# Mutating a helical minibinder against a YciI family protein

The target was a YciI family protein from Micrococcaceae: MFVVSITYTSPGELVASHRPAHVEWLKAAFARGSLDLAGSKSTKDRGLLLTTHSDRESLEAELDQDPYRIHNVATHTITEFDATMTSRRWPRPDSVQ

The starting design was a minibinder of 80 residues: SQQFAETMMVLFEFLMDFYEENGPESRPFQLLMNAMMAFAKQDEEIYELMEEFEEEFENSSDQKEVMEKYYELIEKELFN

The predicted pose of the binder on its target:
């Protein structure tokens, strides 16, 4: 499983101008089953993605198509981790709202 | 490592956001909490703090205060 931290590197107005295209890219990724969770936090200039990709290289190729990356308004930081453990209180996700 | 520490803090910041926006019983919050527990396993001391957090959070009447408390404790462990 991968955590992707999105750090905005441009002024908020410029980042916001690319947000509609970024959201369409997110929707496509969800439809393909590439994403489990996406979050945005404007007050911290940060985004979060959680994903179950087959490997780091295929994830990097998908992230390279993110409009935020294409237009150089954000950077992605990828961290891999083992998600084999589950909590009895927090069931595994089967969809994202 | 530096990347582990930074990522752990980002995850916790989003956890607090999801609490405020969606509540603790929402699917986004529960998914993120589960992912954070799995992610924290890379560091025994951080995992122990996350287990303490989960138990205290579950039993608290002021869950926001518990999240703020453990955010600071985890930050200190990671960067001190």

The site centered on the target's β-strands, where V3, L37, L48, L50 and F81 formed a hydrophobic surface. Around it lay the target's polar T77 and T79, a loop carrying K41 and S42, and a stretch near the C-terminus that included M85, R89 and W90. The binder's first two helices covered the strands, and its second and third met the C-terminal stretch.

All structures and effects here came from computation, and none was measured. Each step mutated the binder and was compared with the parent, the best design up to that point.

## 1. L11->I/E25->Q/K41->F

The predicted effect of L11->I/E25->Q/K41->F was neutral, so the parent stayed. In helix 1, L11 had rested against target V3 and L48. Isoleucine kept only V3, while binder L32 picked up target L48. Binder position 25, in a loop, made no lasting contact in either form, and phenylalanine at binder position 41 met target M85 just as lysine had.

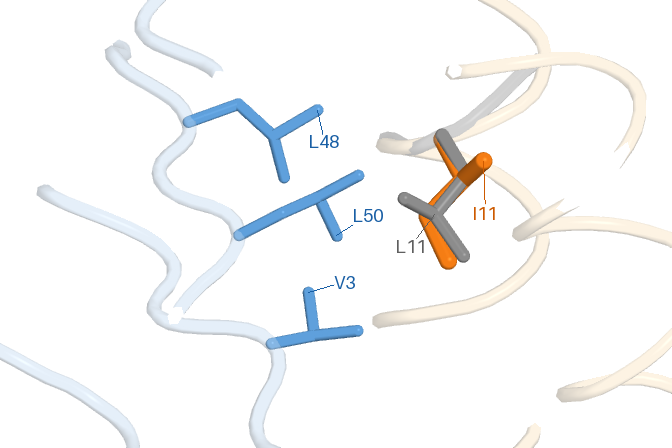
Binder L11->I, with the old side chain in gray, the new one in orange, and target V3, L48 and L50 in blue. Each close-up shows one of several predicted models, with close polar atoms joined by dashes; the text goes by what most predictions agree on, which may be fewer bonds.

## 2. F18->Y

F18->Y had a neutral predicted effect and was not kept. This helix 1 ring still leaned on target L37, and tyrosine added a hydrogen bond to the backbone of target A38. A hydroxyl must give up water to make such a bond, which may have canceled the gain.

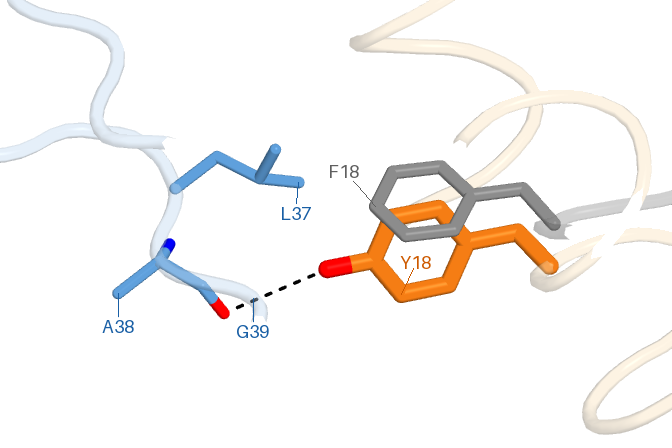
Binder F18->Y beside target L37, A38 and G39.

## 3. L11->M

For L11->M the predicted effect was positive, and this design became the parent. Methionine kept the contact with target V3, while target L48 passed to binder L32. A flexible, unbranched side chain may fit this hydrophobic surface more comfortably. However, the same exchange accompanied isoleucine in step 1, so the contacts alone did not explain the improvement.

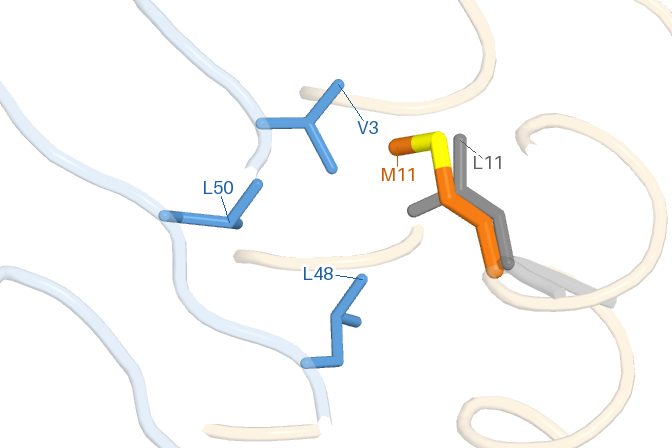
Binder L11->M with target V3, L48 and L50.

## 4. E6->D

E6->D was neutral in the prediction and was dropped. Neither acid engaged the target consistently from this helix 1 position, so shortening the side chain probably had little to disturb.

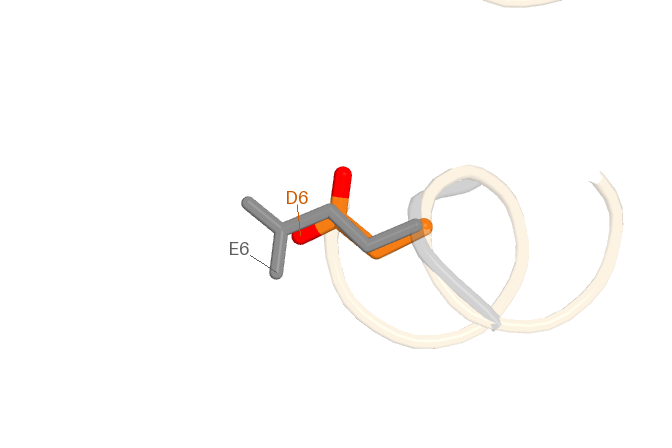
Binder E6->D, with no target residue near enough to be drawn.

## 5. D17->T/L31->Y

Together, D17->T/L31->Y gave a neutral predicted effect, leaving the parent unchanged. Binder D17 had no stable partner in this parent, whereas threonine hydrogen-bonded to target K41. In helix 2, tyrosine retained leucine's contacts with target D36 and L37, hydrogen-bonded to D36, and reached target M1, L50 and P93. Binder A35 lost target L50, though, so the larger ring may partly have displaced existing packing.

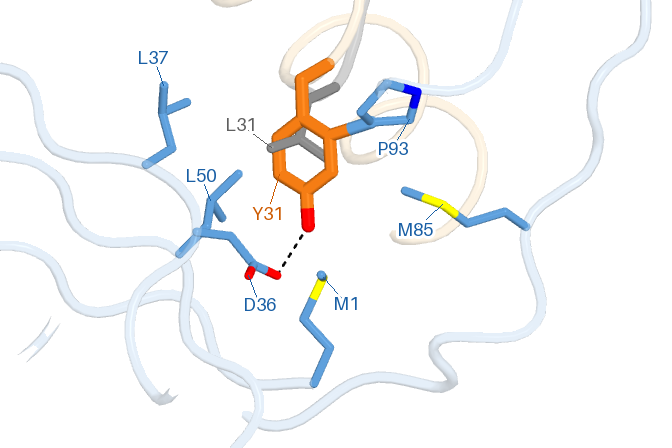
Binder L31->Y among target M1, D36, L37, L50, M85 and P93.

## 6. L32->P/M33->R

The predicted effect of L32->P/M33->R was negative, and the pair was discarded. In helix 2, L32 had spanned target L37 and L48, but proline reached only L37. Binder M33 had lain against target W90, while arginine found no regular partner. Proline lacks the backbone NH that a helix uses for hydrogen bonding, so distortion may have compounded the lost hydrophobic contact. Either mutation could have been responsible.

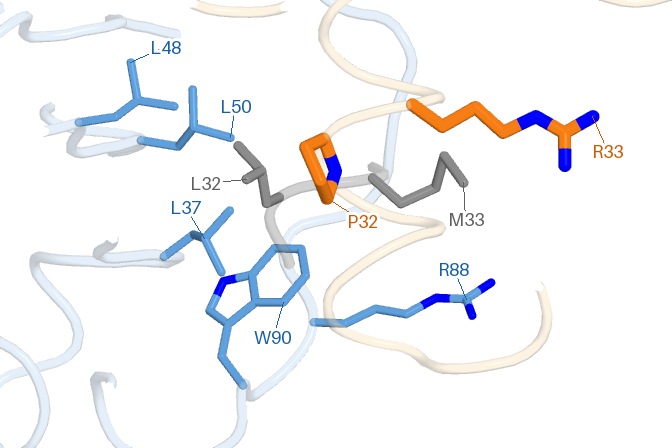
Binder L32->P/M33->R with target L37, L48, L50, R88 and W90.

## 7. E58->Q

E58->Q came out neutral in the model and was not carried forward. In this parent, the helix 3 glutamate only grazed target R89 and W90, and glutamine held on to neither. With so marginal a contact, removing the charge apparently cost little.

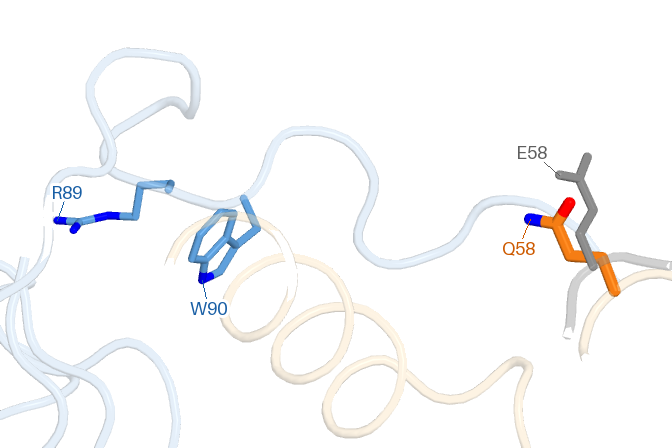
Binder E58->Q near target R89 and W90.

## 8. M11->P/E21->R

M11->P/E21->R had a strongly negative predicted effect and was rejected. Proline hardly reached target V3, where methionine had been seated. Further along helix 1, arginine gave up glutamate's salt bridge to target K41, instead touching target S42 and hydrogen-bonding to the backbone of target S40.

The changes spread. Binder Q3 lost its hold on target T77, I78 and T79, while binder E13 and D17 found partners in the target's K41 and S42 loop. This suggests that proline bent or shifted the helix, although its effect was not separated from that of the charge reversal.

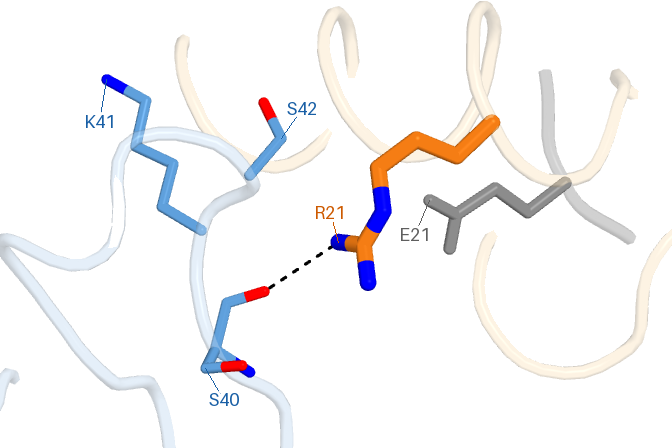
Binder E21->R beside target S40, K41 and S42.

## 9. E21->A/K41->R

With E21->A/K41->R, the predicted effect was neutral and the parent stood. Alanine removed the salt bridge to target K41. In helix 2, the binder's own K41 had no settled contact, and arginine only brushed target M85. The salt bridge thus looked dispensable, making its loss an unlikely explanation for step 8.

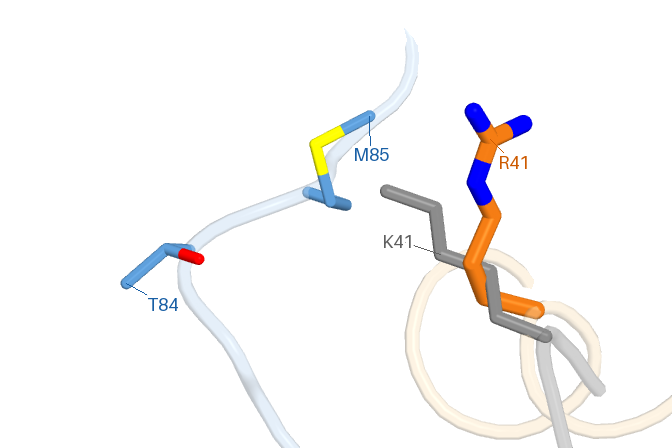
Binder K41->R near target T84 and M85.

## 10. Q3->S/F14->Y

The prediction for Q3->S/F14->Y was neutral, and neither mutation was retained. Near the start of helix 1, glutamine had touched target T77 and hydrogen-bonded to target T79 and the I78 backbone. The shorter serine lost those bonds. Tyrosine stayed in phenylalanine's place by target G39, G47 and L48, adding hydrogen bonds to the backbone of target G39, K41 and R46. A loss and a gain may have balanced, or both may have mattered little.

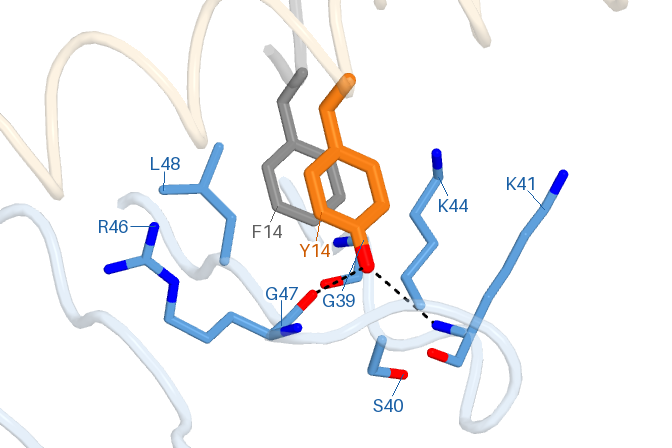
Binder F14->Y among target G39, S40, K41, K44, R46, G47 and L48.

## 11. E21->L

E21->L produced a neutral predicted effect and was set aside. Leucine gave up the salt bridge to target K41 and made no persistent contact in its place. As in step 9, the design did not seem to need an acid here.

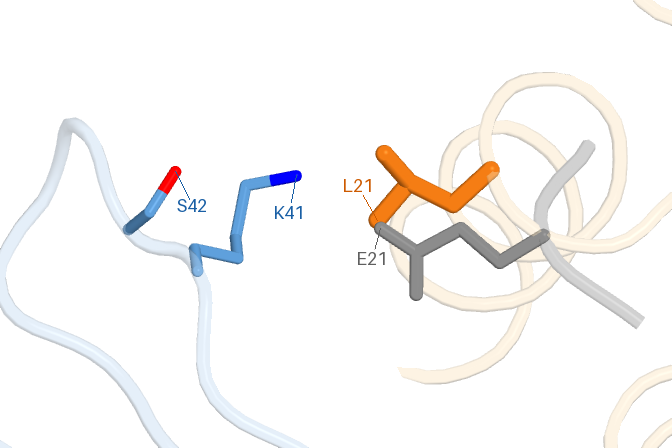
Binder E21->L near target K41 and S42.

## 12. V10->L/A38->S

V10->L/A38->S had a positive predicted effect, and both mutations entered the parent. In helix 1, valine had touched only target R46, while the longer leucine also reached target S5 and L48. In helix 2, serine preserved alanine's contact with target F81 and added a hydrogen bond to the backbone of target M85.

Elsewhere, binder N34 engaged target P91 and the W90 backbone, and binder E13 formed a salt bridge with target K44, though binder F14 lost target R46. Both fuller packing and a small hydroxyl beside an available backbone group could have helped, and the step did not distinguish them.

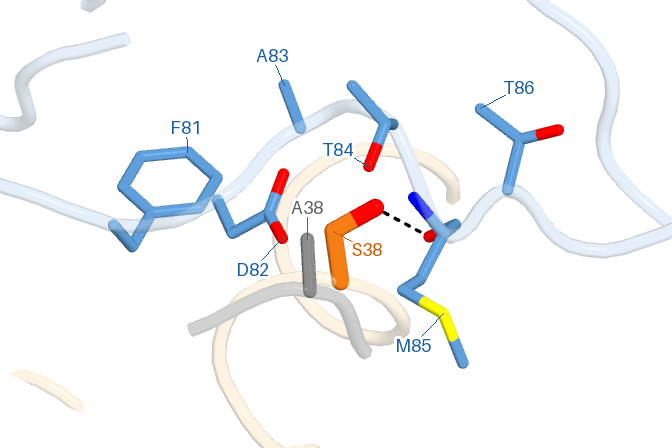
Binder A38->S alongside the target stretch from F81 to T86.

## 13. Q3->L/L32->V

The modelled effect of Q3->L/L32->V was neutral, so the parent was retained. Leucine could not reproduce glutamine's hydrogen bonds to target I78 and T79. Valine only skimmed target L37 and L50, where L32 had sat against target L37 and L48. Binder P28 settled against target L37, perhaps compensating in part. Once again, losing the Q3 bonds carried no clear penalty.

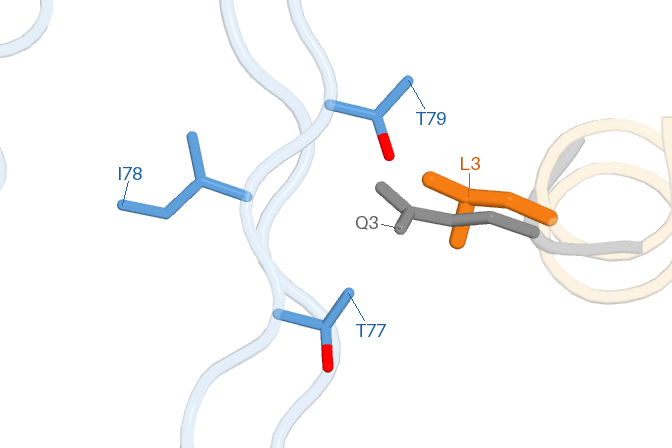
Binder Q3->L beside target T77, I78 and T79.

## 14. M33->F

On its own, M33->F was predicted to be neutral and was not adopted. Phenylalanine left methionine's partner, target W90, for a glancing contact with target R89. Binder F29 and Q30 also lost target W90. The contacts did not explain why these losses were tolerated.

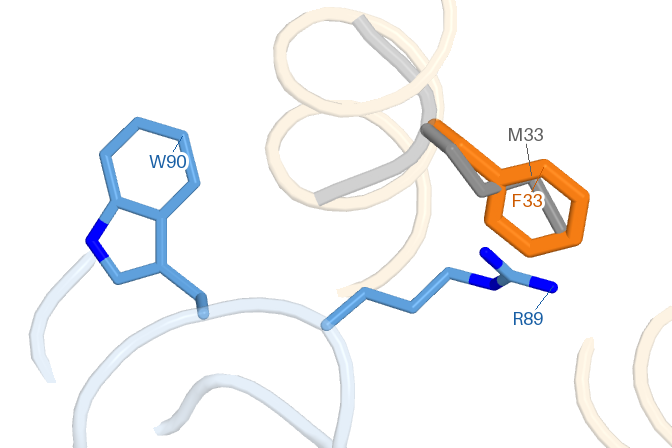
Binder M33->F with target R89 and W90.

## 15. P28->R

P28->R left the parent in place, its predicted effect being neutral. Early in helix 2, proline had made only faint contact with target L37. Arginine hydrogen-bonded to the backbone of target A38, but binder L32 lost target L37, and binder N34 lost target W90 and P91. As in step 2, a bond to that backbone brought no net benefit.

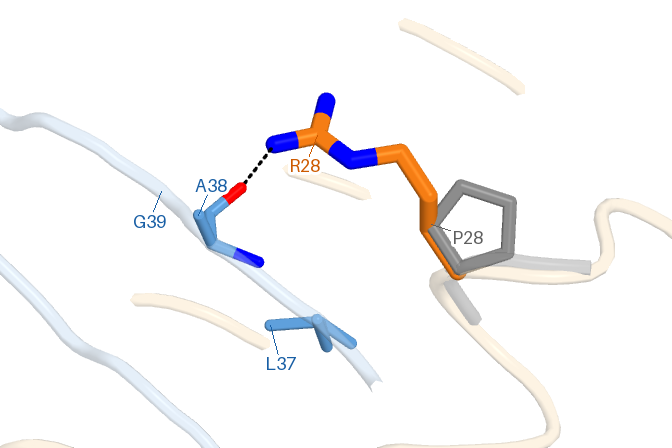
Binder P28->R beside target L37, A38 and G39.

## 16. F18->R/K41->I/E58->D

For F18->R/K41->I/E58->D, the predicted effect was strongly negative, and none was kept. Arginine abandoned phenylalanine's packing against target L37 and scarcely reached target G39. Isoleucine traded lysine's contact with target M85 for light touches on target T84 and T86. Binder E58 had a salt bridge to target R89 in this parent, and aspartate paired with target R88 instead. Binder F29 and Q30 also came away from target W90.

Placing a charge beside the target's hydrophobic L37 is a plausible cause, since tyrosine had been tolerated there. With all three helices mutated, however, the blame remained uncertain.

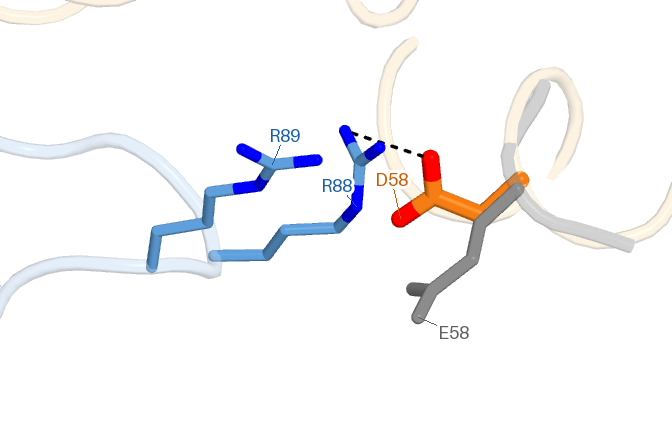
Binder E58->D with target R88 and R89.

## 17. K41->R/E55->S/F57->W

K41->R/E55->S/F57->W yielded a neutral predicted effect and was passed over. Arginine maintained lysine's contact with target M85 and added a hydrogen bond to its backbone. In helix 3, position 55 remained at the fringe of target R89, and tryptophan met target W90 as phenylalanine had. The mutations largely preserved existing contacts, which may be why little changed.

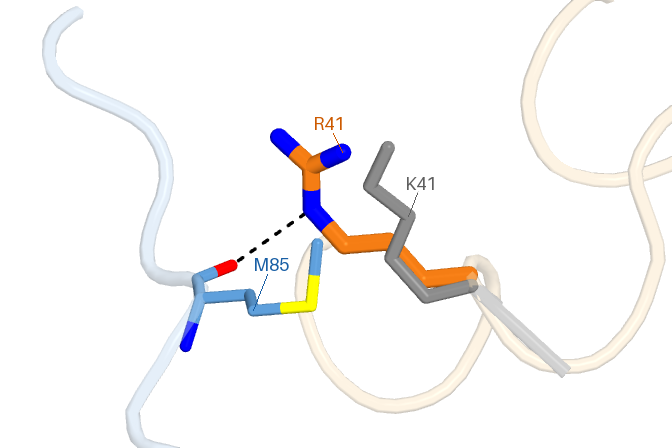
Binder K41->R next to target M85.

## 18. D17->E/P28->R/F39->L

The predicted effect of D17->E/P28->R/F39->L was positive, and all three were carried forward. Aspartate had formed a salt bridge with target K41. The longer glutamate lay along that lysine and hydrogen-bonded to the side chain and backbone of target S42. Arginine again replaced proline's faint touch on target L37 with a bond to the target A38 backbone.

In helix 2, F39 had covered target V3, T79 and F81, while leucine kept only F81. Binder T7 gained packing and a hydrogen bond with target T79, possibly using the freed space. Since P28->R alone had been neutral, the gain probably required at least one of the other mutations.

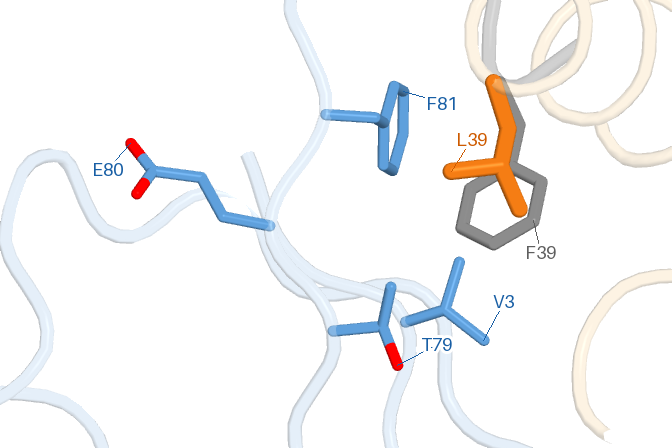
Binder F39->L with target V3, T79, E80 and F81.

## The resulting design

The best design came from step 18 and carried V10->L/L11->M/D17->E/P28->R/A38->S/F39->L. Relative to the start, the combined predicted effect was strongly positive, and the interface was modelled with confidence.

Its sequence was: SQQFAETMMLMFEFLMEFYEENGPESRRFQLLMNAMMSLAKQDEEIYELMEEFEEEFENSSDQKEVMEKYYELIEKELFN

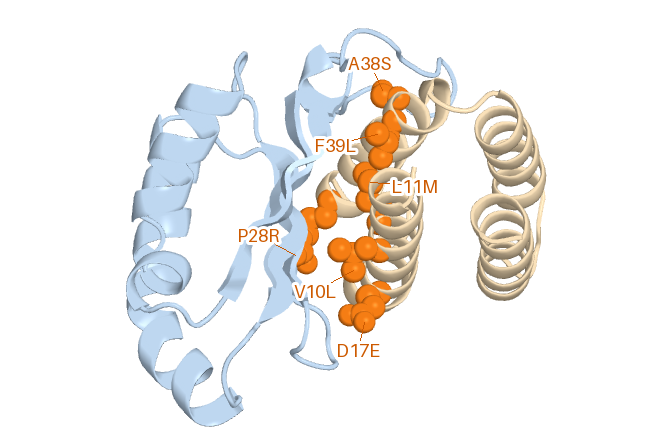
The whole final complex, with the target in pale blue, the binder in pale orange, and side chains that differ from the start as orange spheres.

## What this target wants from a binder

The predictions favored a hydrophobic face over the target's strands. On binder helix 1, that meant leucine at 10 by target S5 and R46, methionine at 11 on target V3 and L48, and aromatic rings at 14 and 18 by target G39 and L37, respectively. Only the methionine showed a benefit in isolation. On helix 2, binder L32, A35 and L39 continued this face across target L48, L50 and F81, while binder F29 and M33, with F57 from helix 3, gathered around target W90.

At the rim, the favored design used polar side chains that could reach the target's backbone: binder E17 to target S42, binder S38 to target M85, and binder N34 to target W90. Extra hydrogen bonds were often neutral, however, and binder positions 3, 6 and 21 tolerated substitution.

The predictions argued against proline at binder positions 11 and 32, within the contacting helices, and against arginine in place of the hydrophobic residues at 18 and 33. Each warning was inferred from combined mutations, but together they favor intact helices with nonpolar side chains facing the target's hydrophobic surface.